Target, an AMP-binding protein from Pectobacterium (possibly a single domain of it): VDFNATDTDLPHALIHTLFEQQVALTPDATAIVFEEQHITYDELNRRANRLAHHLLSLNVKPDDRVALCLERSPDMVVGLLGILKAGAAYVPLDPAYPAERLAYMLDDAAPVVLLTHSSRRDAFHHALPT

Starting design, an 89-residue minibinder: SKKPVRFNFPFPPGGEGAEFAEKLRRILEEFQERLERGEDPEEAFRRAMEKLRELRAEAEKNPEFKPALARFMAFLFLYAMMYGLPVDF

Predicted structure:
Amino acid sequence: VDFNATDTDLPHALIHTLFEQQVALTPDATAIVFEEQHITYDELNRRANRLAHHLLSLNVKPDDRVALCLERSPDMVVGLLGILKAGAAYVPLDPAYPAERLAYMLDDAAPVVLLTHSSRRDAFHHALPT
Amino acid sequence: SKKPVRFNFPFPPGGEGAEFAEKLRRILEEFQERLERGEDPEEAFRRAMEKLRELRAEAEKNPEFKPALARFMAFLFLYAMMYGLPVDF
Repeated sequence: VDFNATDTDLPHALIHTLFEQQVALTPDATAIVFEEQHITYDELNRRANRLAHHLLSLNVKPDDRVALCLERSPDMVVGLLGILKAGAAYVPLDPAYPAERLAYMLDDAAPVVLLTHSSRRDAFHHALPT
Repeated sequence: SKKPVRFNFPFPPGGEGAEFAEKLRRILEEFQERLERGEDPEEAFRRAMEKLRELRAEAEKNPEFKPALARFMAFLFLYAMMYGLPVDF
């Protein structure tokens, strides 16, 4: 298989596809370190794949917007990769913003899905499927 | 203060590509260090991309480096996305 068409066949620099290539090369290597957690490329990829499959099961379509409201953490990386693997566009929401601002941004972006922690789910009672 | 997420981009040991891989590793390390110091993420990312421009020229002369460079760029963009930076420069 010819993977050397990076300048012609990847007009959007498919981030998740290139990530998967690295997983195939170094599945057991550490991909991220957070506090005292070391997460391998294989583990990160598996988590992201499960999220992507979940998003697809919710009928997320190409170009649909999926909002992500998580602090910078391994979960945020899984979220970003999962959204990209599902073919959706991500909409970042900073959890440090006031609730009124987050609600306004959600109303403006109108995402089909919001990814957040269960502890924050109640703050988004009108929130979309997670 | 919050602990940052640190990314690791593994490089194969030894060989002729080792110097190229080391340059990529230093770019990632400097980018992470600037973010950890609280520097403007957009400026830190711009500096990293500037250094990558030089390595792109080297990859043009050594096509075997192109796949690793592409994967590194995707990795760096993922990192930038965590800081809300645009990935479509």

The site combined a strand edge (target A31 to F34), a hydrophobic helical surface (I15, L18, V77, L80, L81) and a more polar rim around Q22. The binder paired its first strand with that edge and laid its third helix across the surface. All structures and binding effects described here were computed, not measured. Each round mutated the best design so far, called the parent.

Round 1 tested R71N/F75Y. Binder R71 had packed against target L18, Q21, Q22 and L25 and hydrogen-bonded to Q22, while F75 rested on target Y41. The variant was predicted to be the weaker binder and was dropped. Y75 gained a hydrogen bond to Y41, but N71 only grazed L18 and Q22. Asparagine probably lacked the reach of arginine, whose long chain can pack and still present a polar tip, though neither mutation was tested alone.

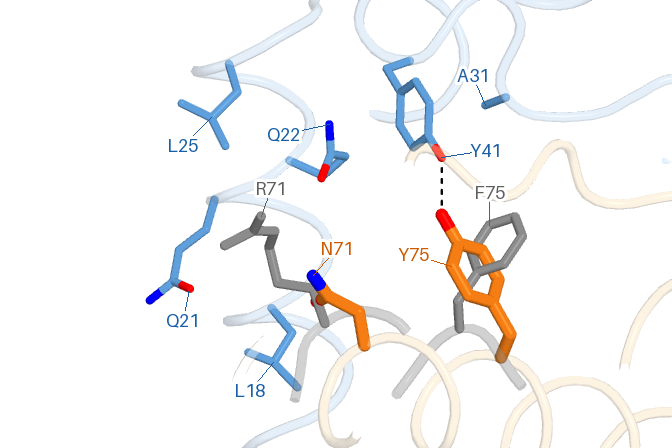
R71N/F75Y near target L18, Q21, Q22, L25 and Y41, with old side chains gray, new ones orange and target residues blue. Here and below, any dashes link polar atoms that lie close in one sampled model; a bond that most other predictions lack is treated as absent in the text.

Round 2 introduced F7M/F77Y. In the binder's strand, F7 had touched target I32 and V77; in the third helix, F77 touched target I15. Predicted binding was enhanced, and this mutant became the parent. M7 kept V77 but lost I32, and Y77 stayed on I15. Binder V5 traded target I32 for R72, and binder R56 reached target T8. Flexible methionine may have let the strand settle differently, but the gain could not be assigned to either mutation.

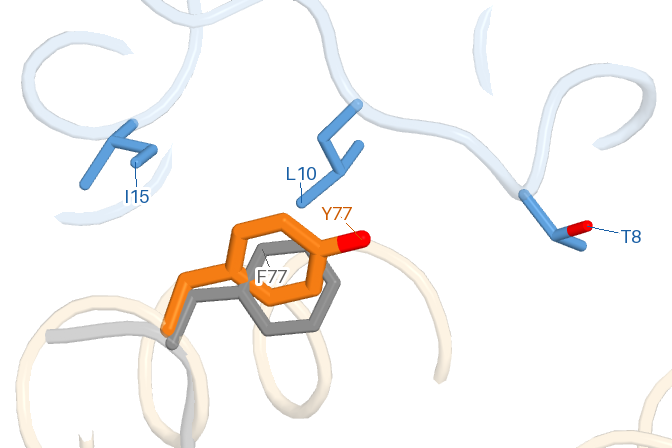
F77Y with target T8, L10 and I15.

Round 3 tried N8E/M73I. Binder N8 had hydrogen-bonded through its side chain to the backbone of target T30, and through its backbone to A31 and Y41. M73 skimmed target T8 and L10. The pair seemed inconsequential for predicted binding, so the parent stayed. E8 merely packed on T30 but kept the backbone bonds, which probably mattered more. I73 reached target F3.

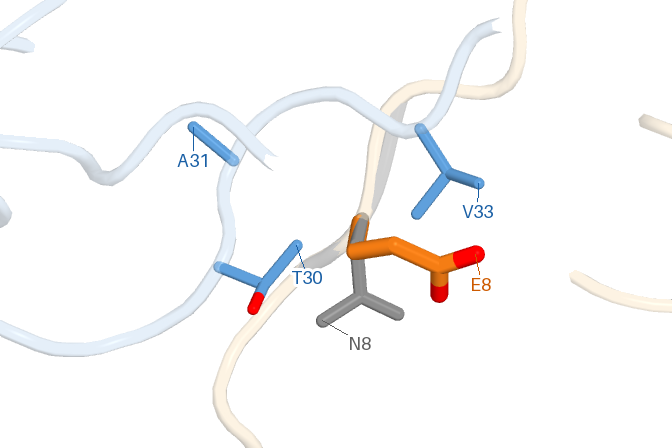
N8E with target T30, A31 and V33.

Round 4 made P4S/K66L. Binder P4 had brushed target V33 and F34, and K66 had no lasting contact. Modelled association was on par with the parent, which was kept. S4 remained marginal and L66 stayed off the target, suggesting that both positions were peripheral.

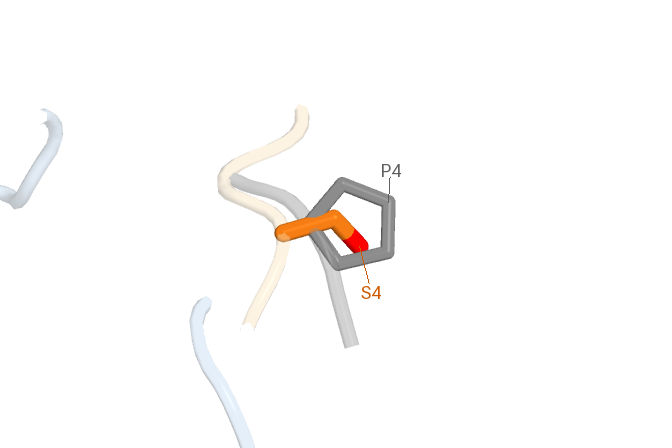
P4S, with no target residue near enough to draw.

Round 5 combined A74Y/Y77F. Binder A74 had sat against target I15 and L18, with Y77 also on I15. The resulting binder was predicted to bind far more weakly and was discarded. Y74 touched L18 and F19 but not I15, while F77 touched L10 and I15. Binder M7 and F9 lost their packing on target V77 and Q22. Since phenylalanine at 77 had served in the starting design, the likelier cause was a bulky ring crowding the alanine's space.

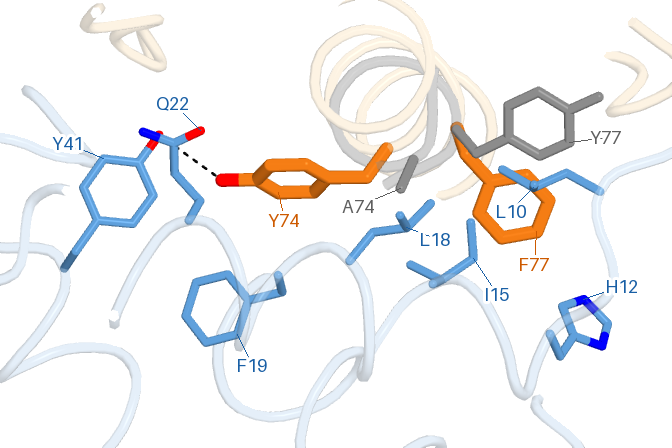
A74Y/Y77F with target L10, I15, L18 and F19.

Round 6 tested A74L/L78M. Binder A74 again started on target I15 and L18, and L78 on target L80 and L81. This variant was computed to be much the weaker binder and was rejected. M78 kept the leucine's partners and L74 added F19, but M7 and F9 lost the same contacts as in round 5, and binder A70 left L18. Both enlargements at 74 thus appeared to wedge the interface apart, although each came with another mutation.

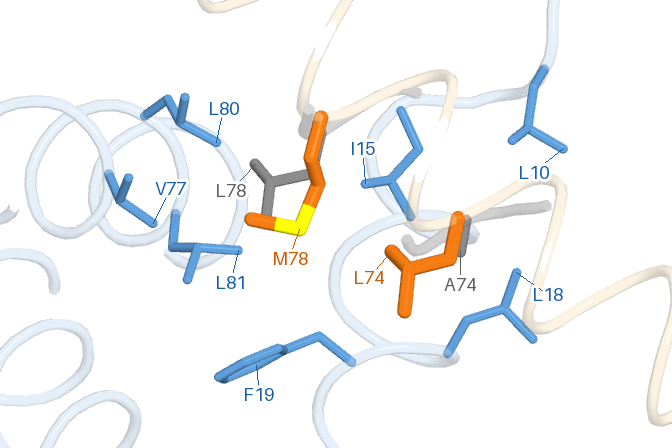
A74L/L78M with target I15, L18, F19, L80 and L81.

Round 7 introduced F75V/F89I. In the parent, F75 only grazed target Y41, whereas terminal F89 lay on target L10, P11, H12 and I15. Predicted binding was preserved, and the parent stood. V75 still grazed Y41, and I89 made no persistent contact. The terminal ring apparently contributed less than its packing implied.

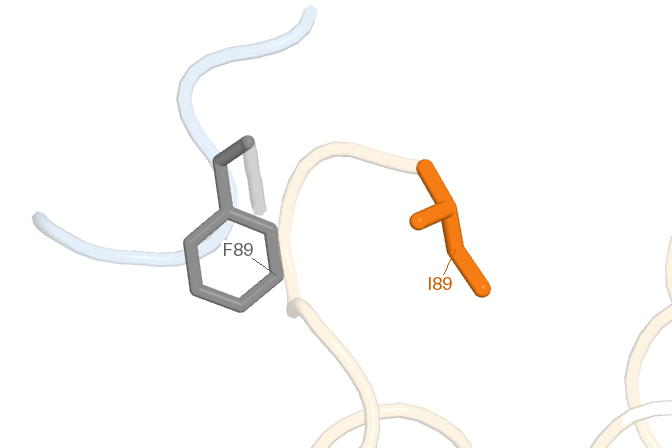
F89I, with the old binder overlaid on the new pose and no target residue in drawing range.

Round 8 tried P10D/E60L. Binder P10 had nestled among target Q22, T26, A29 and Y41; E60 had no regular partner. The pair appeared unfavorable to binding in the model and was not retained. D10 touched A29 and made a backbone hydrogen bond to Q22, but lost T26 and Y41. L60 just brushed target D7. Replacing a rigid, nonpolar ring with a charge in this niche was the more plausible cost.

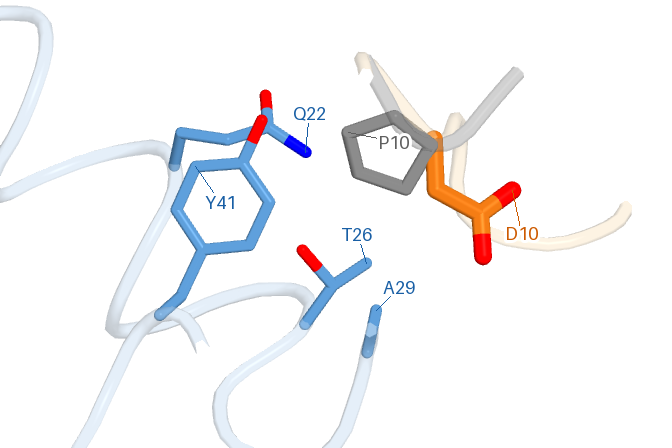
P10D with target Q22, T26, A29 and Y41.

Round 9 made M82V/F89A. Binder M82 had packed against target R72, M76 and V77, and F89 against the patch around H12. Predicted association matched that of the parent, which remained. V82 kept the methionine's partners, so a shorter hydrophobe seemed sufficient. A89 came away from the target, again suggesting that the ring was dispensable.

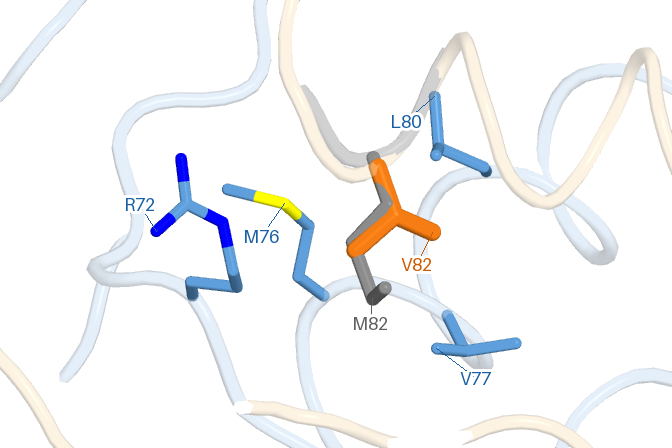
M82V with target R72, M76, V77 and L80.

Round 10 combined K51R/A70L. Binder K51 had made no stable contact, and A70 touched target L18. Afterward the binder was expected to bind about as strongly as before, and the parent was kept. R51 stayed clear, while L70 held L18 and reached target V1 and F3. Position 70 seemed to have room that 74 lacked, but filling it brought no net gain.

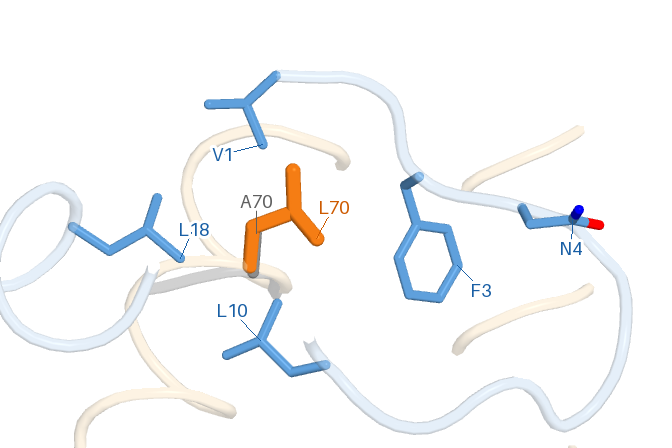
A70L with target V1, F3 and L18.

Round 11 tested P67Y/M73Y. Binder P67 had been off the interface, and M73 at the fringe of target T8 and L10. The variant was predicted to be neither stronger nor weaker and was set aside. Y67 only skimmed target D2, and Y73 only L10. Both rings were probably too exposed to bury much surface.

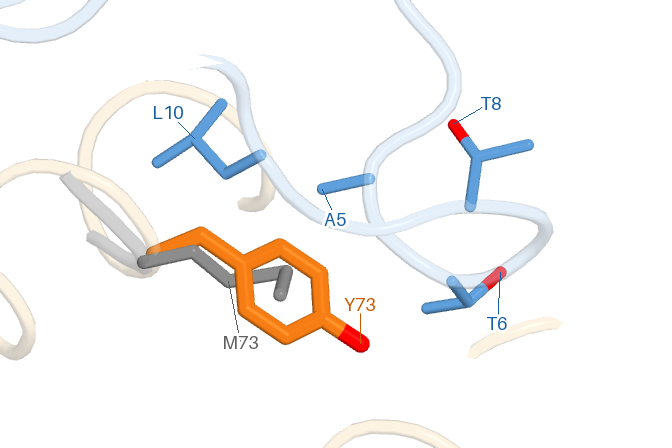
M73Y with target A5, T6, T8 and L10.

Round 12 introduced K2R/M7L. Binder K2 had lacked a steady partner, while M7 rested on target V77. Computed binding held level, leaving the parent in place. R2 found no partner either, and L7 packed on V77, so either aliphatic side chain appeared to suit position 7.

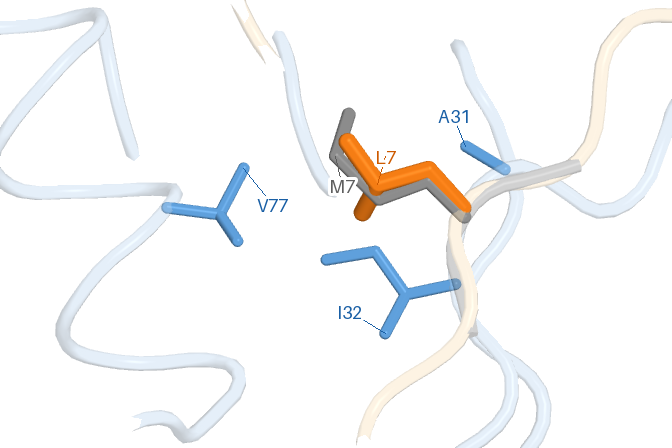
M7L with target A31, I32 and V77.

Round 13 tried N8L/R56Q. Binder N8 had bonded to target T30, A31 and Y41, and R56 touched target T8. The mutations seemed to make little difference to predicted binding and were not carried forward. Q56 only brushed target D2. L8 packed on T30 and V33 and, like E8, kept the backbone bonds, reinforcing the inference that strand pairing outweighed side-chain identity here.

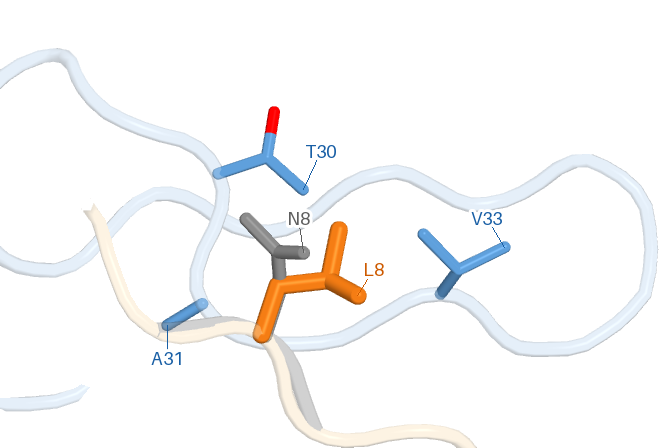
N8L with target T30, A31 and V33.

Round 14 made K3V/F9H. Binder K3 had grazed target F34, and F9 leaned on target Q22. Modelled association was comparable to the parent's, so the parent stayed. V3 packed on target E35 and H9 on Q22. This polar rim apparently accepted a polar ring as readily as a nonpolar one.

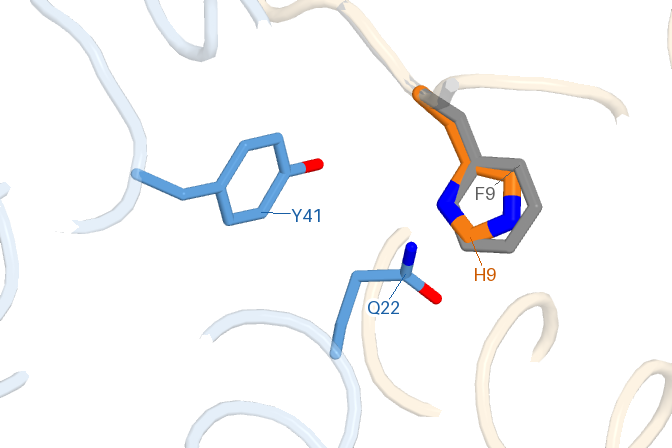
F9H with target Q22 and Y41.

Round 15 combined L85V/F89Q in the binder's tail. The backbone of L85 had hydrogen-bonded to target Y90, and F89 covered target L10, P11, H12 and I15. With these mutations the binder was predicted to bind more strongly, and it became the parent. V85 only brushed Y90, Q89 had no lasting contact, and binder L78 gained target V77. The contacts did not readily explain the gain. A looser tail may have helped the helix seat, yet releasing position 89 had brought no net benefit in rounds 7 and 9.

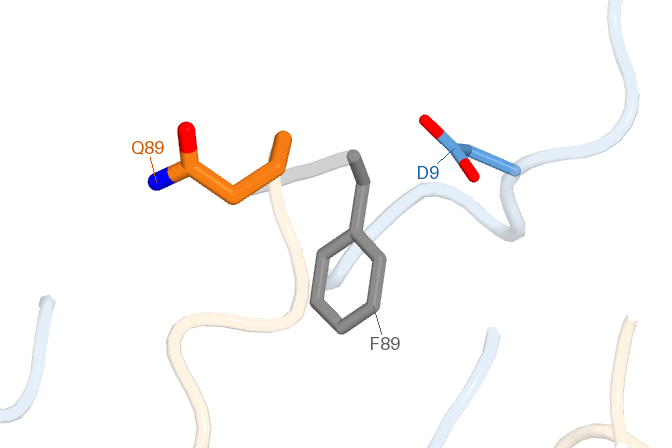
F89Q near target D9, with the old binder overlaid on the new pose.

Round 16 tested M81V/M82T. Binder M81 had packed on target L80, L84 and Y90, and M82 on target R72, M76 and V77. The variant was predicted to be about as strong a binder as the parent, which was retained. V81 kept L80 and Y90, and T82 kept only V77. This end of the helix seemed to tolerate smaller side chains.

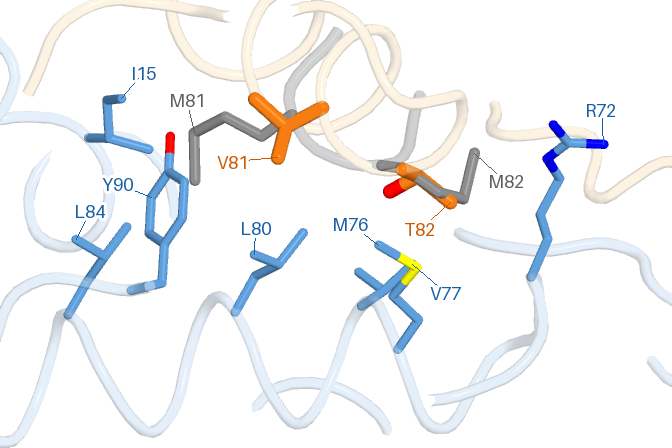
M81V/M82T with target R72, M76, V77, L80, L84 and Y90.

The best design was the round 15 variant, carrying F7M/F77Y/L85V/F89Q. It was predicted to bind far better than the start, with a confidently modelled interface: SKKPVRMNFPFPPGGEGAEFAEKLRRILEEFQERLERGEDPEEAFRRAMEKLRELRAEAEKNPEFKPALARFMAFLYLYAMMYGVPVDQ

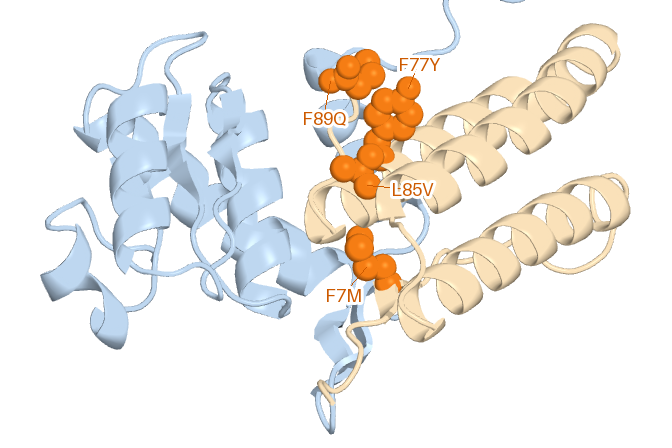
The whole final complex, with the target pale blue, the binder pale orange and side chains that differ from the start as orange spheres.

Taken together, the predictions favored a binder that paired its backbone at positions 6 and 8 with target V33 and A31, with methionine or leucine at 7 against target V77. They favored proline at 10 in the niche by target T26 and Y41, and a long arginine at 71 spanning L18 to L25 and bonding to Q22. Along the helix, the preferred design placed alanine at 74 against target I15 and L18, tyrosine at 77 on I15, and leucine at 78 on V77, L80 and L81. Binder positions 8, 9, 70, 73, 81 and 82 were permissive, and the tail needed no aromatic anchor. With the caveat that mutations came in pairs, the predictions argued most strongly against bulk at 74, and also against shortening R71 or replacing P10 with an acid.